Client: Which surface of the target does the binder cover?

Consultant: Mainly the N-terminal strand and the neighbouring strands and loops of a Bacillaceae enzyme from the catechol 2,3-dioxygenase-like lactoylglutathione lyase family. All structures and outcomes here are computed, not measured.

Client: The target sequence is: MQVSVISVGVHDMDQALSFYSEKLGIEVGSKKYYPEIVELKSSVPIILFAVDRKTEIEYEKDSYVAVGLNVESANDTIKDLKAKGVDLIFEEPVPFPLGMMTAAKDPSGNVVEFLEFNN

The starting minibinder, our first reference, is: SEEELIEPVMVLQMQIKQAAESTDKDQEMSVTIEGYDFDVEVTVENDNIRKVRGTAQLPDGRVLEVDATVTLDPDGDTVRQIIITLTEIDH

The two are predicted to dock like this:
């Protein structure tokens, strides 16, 4: 048995949960160590952990790991996220080799990508 | 199952974060907390990257191989992201 996990630092756990759970609809898993660590249920588990400051990642210029989420429509995702006040990096779908995408920043400045794959 | 390994990941996460934020030197670490026994080596790959390798023993006696890559912010004082892989050692 093997598990691989992506852990992402967030400066305010409640703001992060509002973003990932309420706005993105990701199911919250274990909260045993809340507010220091919270699990988000995903095909690759995502762990949020508390840090004392926001990140200063600049999209496509800095070295970073971005969480990628599969979506059925990048355009519909953009419309939904705009309505929820999410900080979008692209306000229109952007092509990539395997489909269309958009991206946003979470409240701590972490990059999240939304990927619509061709077919 | 993979769900059974999430709590060990969360406990290990706390230890990896603490170790990576300490000094900028290679070090070995053995820690017992909440019935978990961690025996890992933390190595400095560069100013912003730490590698963690070793073992963790769960309270139920299972042993896991630990492999983690820790990314620090540019100033080297905040853990920003961690990628963790745990592998059960088959006995």
């Amino acid at each position: 048995m093997q598990v691989s996990v992506i852990s992402v630092g967030v400066h305010d756990m409640d703001q992060a949960l509002s973003f990932y759970s309420e706005k993105l609809g990701i199911e919250v898993g274990s909260k045993k160590y809340y507010p220091e660590i919270v699990e988000l249920k995903s095909s690759v588990p995502i762990i949020l952990f508390a840090v004392d400051r926001k990140t200063e990642i600049e999209y496509e210029k800095d070295s970073y790991v971005a969480v990628g989420l599969n979506v059925e429509s990048a355009n519909d995702t953009i419309k939904d996220l705009k309505a929820k006040g999410v900080d979008l990096i692209f306000e229109e779908p952007v092509p990539f080799p395997l489909g269309m995408m958009t991206a946003a920043k979470d409240p701590s400045g972490n990059v999240v990508e939304f990927l619509e794959f061709n077919n | 199952s993979e769900e059974e390994l999430i709590e060990p990941v969360m406990v290990l996460q706390m230890q990896i974060k603490q170790a990576a934020e300490s000094t900028d030197k290679d070090q070995e670490m053995s820690v017992t907390i909440e019935g978990y026994d961690f025996d890992v080596e933390v190595t400095v790959e560069n100013d912003n990257i730490r590698k963690v390798r070793g073992t963790a023993q769960l309270p139920d006696g299972r042993v896991l191989e630990v492999d983690a890559t820790v990314t620090l912010d540019p100033d080297g004082d905040t853990v920003r992201q961690i990628i963790i892989t745990l592998t059960e050692i088959d006995h």

How do they meet?

Consultant: Binder strand 5 pairs with the target backbone from M1 to G9. Binder helix 1 lies against target V3, V5, Y33 and I37, and a binder loop reaches target R53.

Client: The first mutant is I84L. Binder I84 makes a backbone hydrogen bond with target V5.

Consultant: Predicted binding is weaker. Leucine keeps that bond and adds side-chain contact with V5, but binder L86 and E88 lose their packing against target V3 and M1. Its different branching may disturb the end of the strand.

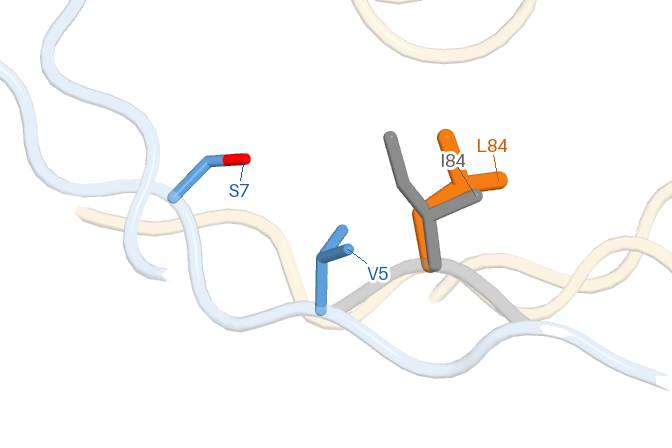
I84L beside target V5 and S7, with the old side chain gray, the new one orange and target residues blue. Only one of the repeated predictions is pictured each time, with dashes for its possible hydrogen bonds; only those that persist from model to model count as bonds in the text.

Client: What about I82V? Binder I82 pairs with the backbone of target S7 and touches S7 and F49.

Consultant: It ranks far lower, and the binder cannot be placed reliably. Valine is just one carbon smaller, so this spot probably needs isoleucine's full reach.

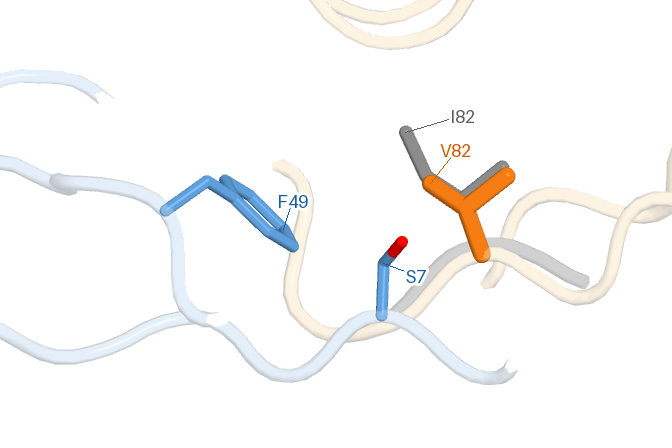
I82V with target S7 and F49.

Client: Take I6M+M14L+R80Q+I84L. Binder I6 touches target E39 and P45, and M14 touches Y33 and I37. R80 pairs with target G9 and lies against T55, near the like charge of R53, while I84 pairs with V5.

Consultant: The modelled interaction gets much weaker, with no dependable binding arrangement. I84L is already unfavorable alone, but the loss cannot be divided among the changes.

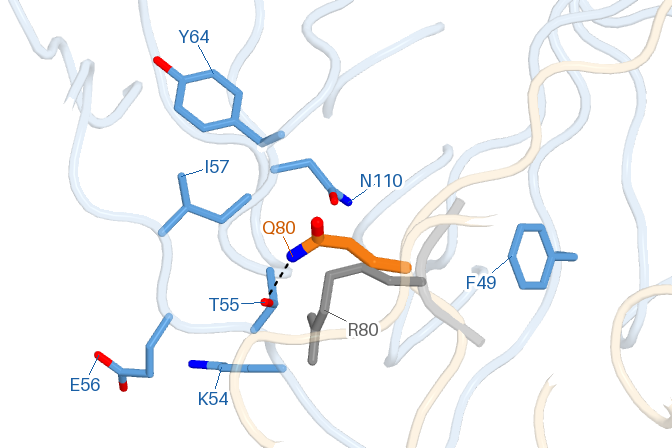
R80Q amid target F49, T55, I57, Y64 and N110.

Client: And I6H, at the binder position touching target E39 and P45?

Consultant: Predicted binding is far weaker, and the binder's position becomes uncertain. A rigid, polar ring may fit poorly where an aliphatic chain sat.

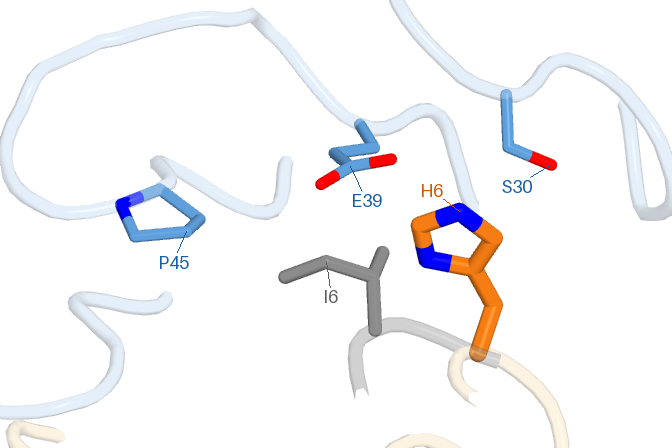
I6H near target S30, E39 and P45.

Client: How does V9I fare? Binder V9, in helix 1, rests against target V5.

Consultant: It ranks higher and becomes the reference. Isoleucine still touches V5, and its extra carbon plausibly fills this hydrophobic patch better. Elsewhere, binder E34 gains a salt bridge with target K32, while I82 and L86 lose packing against target S7 and V3.

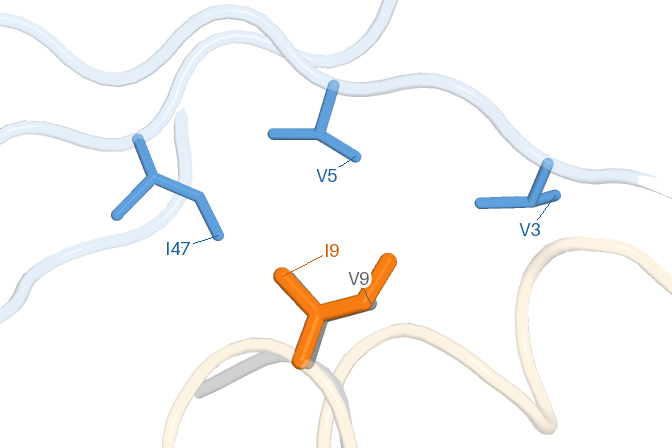
I9 from V9I among target V3, V5 and I47.

Client: Consider L5M+E34Y+R80N+I84V. Binder L5 touches target V3, E34 bonds to K32 and Y33, and I84 pairs with V5. R80 now hydrogen-bonds to the target backbone at G9 and R53 and touches T55 and I57.

Consultant: This mutant ranks far lower and yields no trustworthy complex. Losing the charge of E34 or the reach of R80 could matter, though neither change is isolated.

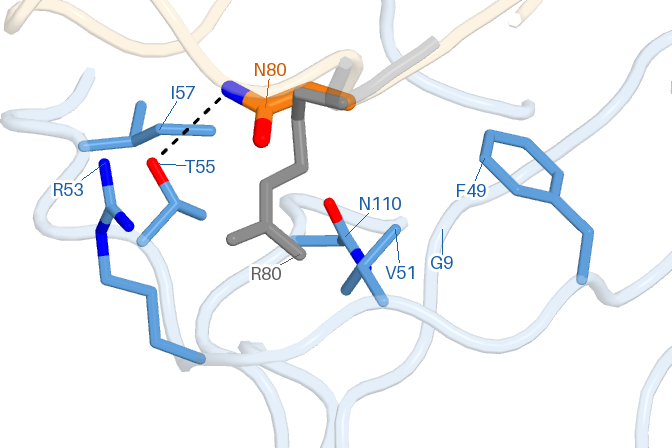
R80N with target G9, R53, T55 and I57.

Client: What of E2K+E7L+R80Q+Q81E? Binder E2 touches target V3, and E7 forms a salt bridge with K32. R80 holds the G9 and R53 backbone, and Q81 touches V65 and bonds to its backbone.

Consultant: Predicted binding drops sharply, leaving the arrangement unresolved. Leucine cannot form the salt bridge, and glutamate cannot donate glutamine's side-chain hydrogen bond, so there are several possible causes.

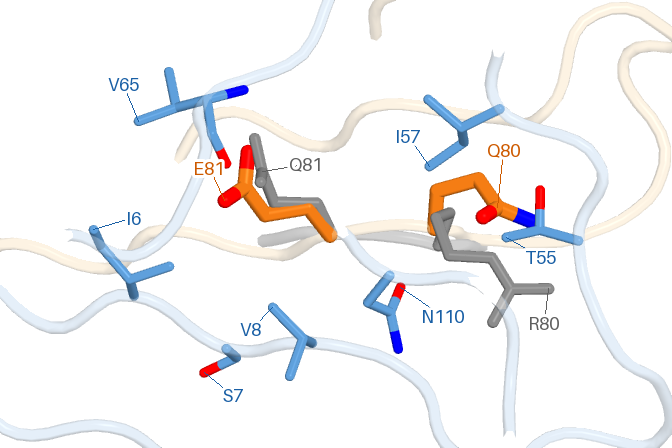
R80Q+Q81E, laid onto the earlier design's pose, near target T55, I57 and V65.

Client: Suppose we make only E7D, where binder E7 touches target K32 and forms that salt bridge.

Consultant: The modelled interaction gets much weaker. Aspartate keeps both contacts, and binder I82 regains target S7, but L5, T85 and E88 lose contacts with target V3, S4 and M1. The shorter chain may shift the binder as it reaches for K32.

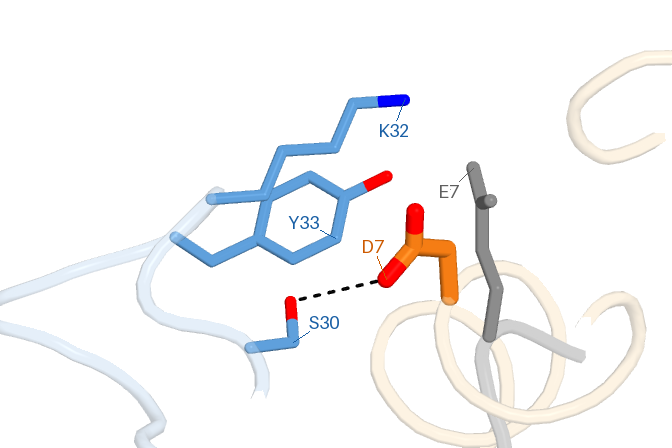
E7D beside target S30, K32 and Y33.

Client: Next is L5F+I6F+R80A. Binder L5 touches target V3, I6 touches E39 and P45, and R80 reaches the R53 to I57 loop.

Consultant: It ranks far lower, without a credible placement. The rings may crowd the helix face, and alanine cannot supply arginine's side-chain bonds.

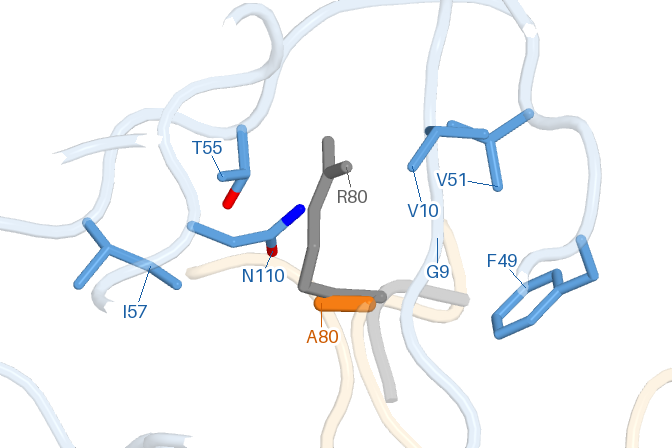
R80A near target G9, T55 and I57.

Client: And I6M+V11L+N48R? Binder I6 touches target E39 and P45, V11 touches Y33, and N48 has no lasting target contact.

Consultant: Predicted binding is stronger, so this is the new reference. M6 keeps its neighbours and adds target V5 and I47, L11 stays on Y33, and R48 bonds to the S63 backbone. Binder E34 loses its bonds to K32 and Y33, and I82 loses F49. Flexible methionine may reach further into the hydrophobic patch, but the credit belongs to the set.

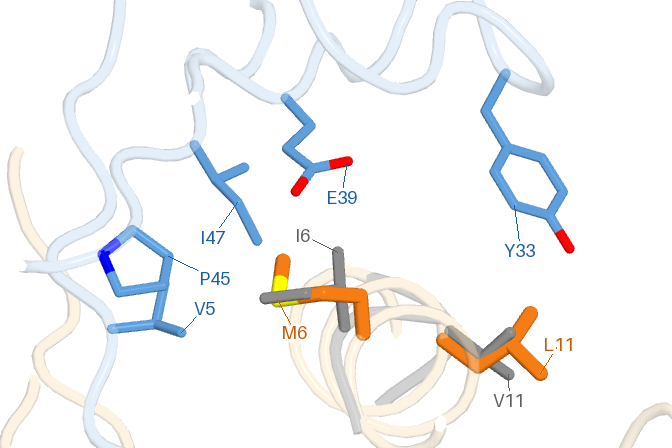
I6M+V11L with target V5, Y33, E39, P45 and I47.

Client: How about S1D+D77E+R80Q? Binder S1 grazes target M1, and D77 now has no stable partner. R80 bonds to the backbone of target G9, R53 and K54 and lies against T55 and Y64.

Consultant: The modelled interaction gets far weaker. D1 and E77 add no contacts. Q80 keeps G9 and T55 and bonds to N110, but gives up R53, K54 and Y64. Glutamine is probably too short to hold that loop, although the added negative charge might also contribute.

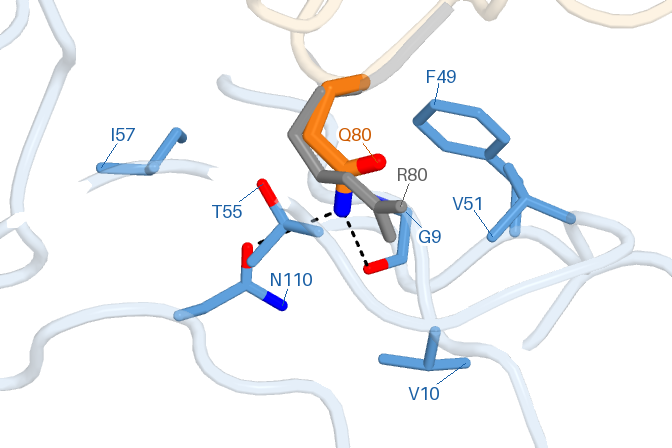
R80Q beside target G9, T55 and N110.

Client: Take E7M+D77P+Q81D. Binder E7 bonds to target K32 and Y33, D77 has no regular contact, and Q81 touches Y64 and bonds to the V65 backbone.

Consultant: The ranking falls steeply, and no reliable complex emerges. The side-chain bonds of E7 and Q81 are likely casualties, and proline may also strain the binder loop.

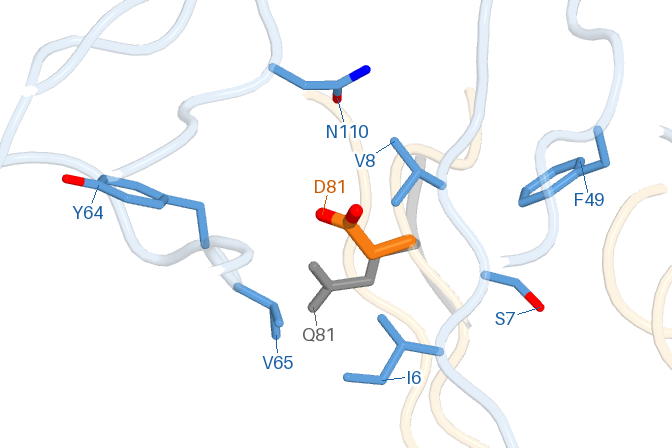
Q81D near target Y64, V65 and N110.

Client: What happens with S1R+D77S+I84K? Binder S1 brushes target M1, D77 remains unpartnered, and I84 pairs with V5.

Consultant: Predicted binding is much weaker, and the binder's location is unclear. A charged lysine beside hydrophobic V5 is a plausible cause, though it is not tried alone.

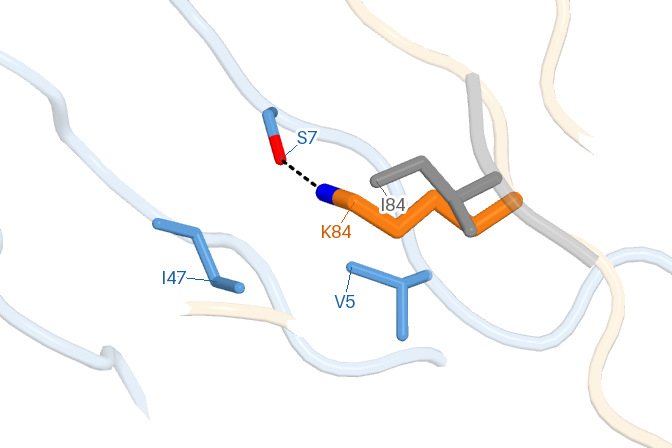
I84K among target V5, S7 and I47.

Client: And S1G, at the binder residue that only brushes target M1?

Consultant: The ranking is essentially unchanged, and the reference stays. Glycine makes the same faint contact, suggesting that the serine side chain contributes little.

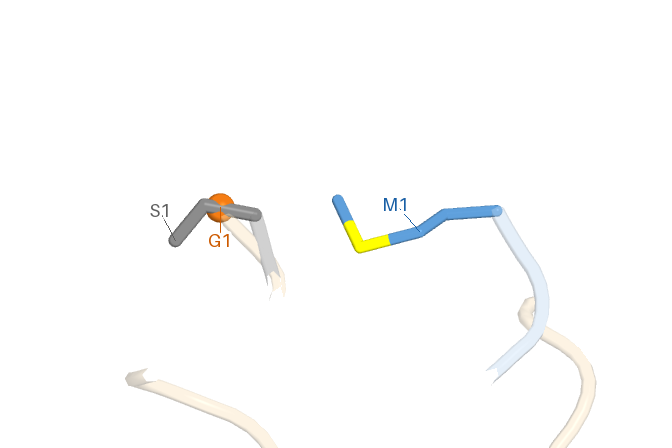
S1G next to target M1.

Client: Consider E7D+Q13T+I83V+I84L. Binder E7 bonds to target K32 and Y33, and Q13 bonds to S7 and touches F49. I83 touches V65, and I84 pairs with V5.

Consultant: The modelled interaction gets stronger, making this the reference. D7 keeps only the K32 salt bridge, T13 touches I37 instead, V83 skims V5, and L84 keeps its backbone bond. Binder E34 regains target Y33 and I82 regains F49, while M6 loses V5 and P45. E7D and I84L each rank lower alone in earlier references, so context seems to matter. The smaller T13 may let the surfaces settle differently, but no mutant isolates it.

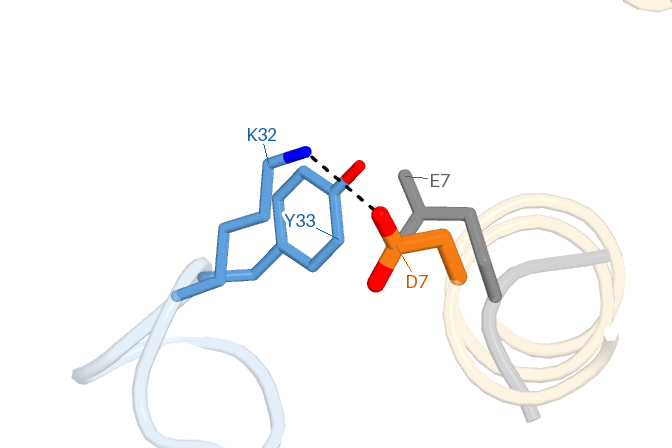
E7D with target K32 and Y33.

Client: What about E2I+R80Y+E88V? Binder E2 touches target V3, R80 bonds to the G9, R53 and K54 backbone, and E88 pairs with M1.

Consultant: Predicted binding is weaker. I2 adds target P45, and Y80 keeps the G9 pairing and lies against T55, I57 and Y64. However, the R53 and K54 backbone bonds disappear, V88 loses M1, and binder L5 and T87 lose their contacts nearby. The added packing apparently does not repay these losses.

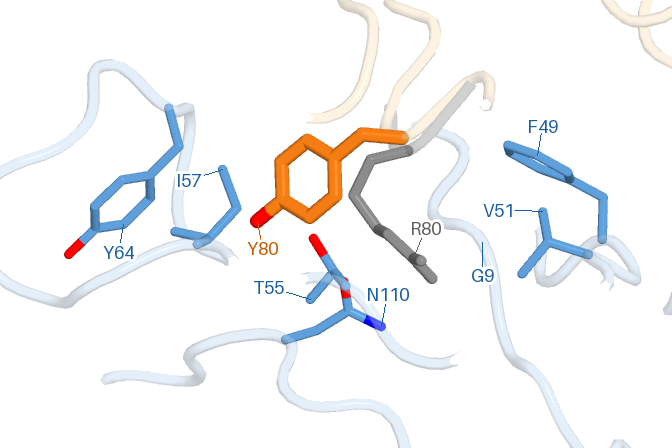
R80Y among target G9, T55, I57 and Y64.

Client: Which design ranks highest overall?

Consultant: The one carrying I6M+E7D+V9I+V11L+Q13T+N48R+I83V+I84L. It ranks far above the start, with a confidently predicted interface in which binder R48 now forms a salt bridge with target D62.

Its sequence is: SEEELMDPIMLLTMQIKQAAESTDKDQEMSVTIEGYDFDVEVTVENDRIRKVRGTAQLPDGRVLEVDATVTLDPDGDTVRQIVLTLTEIDH

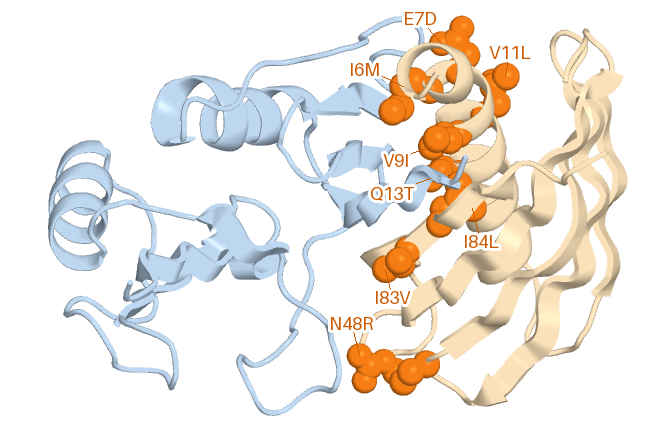
The final complex, with the target pale blue, the binder pale orange and side chains that differ from the start as orange spheres.

Client: So what does this target want from a binder?

Consultant: The predictions favor a strand whose positions 80, 82, 84, 86 and 88 pair with target G9, S7, V5, V3 and M1. Along it, they favor isoleucine at 82 against F49, an aliphatic residue at 84, glutamine at 81 for the V65 backbone, and arginine at 80 for the R53 and K54 backbone. Every mutant replacing R80 or Q81 ranks lower, though always with other changes present.

On the helix, they favor isoleucine at 9 against target V3 and V5, methionine at 6 near I47, hydrophobic residues at 10, 11 and 14 over Y33 and I37, and an acid at 7 facing K32. They disfavor valine at 82, histidine at 6 and, less certainly, phenylalanine at 5 or 6, an acid at 81 and lysine at 84. Even conservative changes such as E7D and I84L need judging alongside the rest of the design.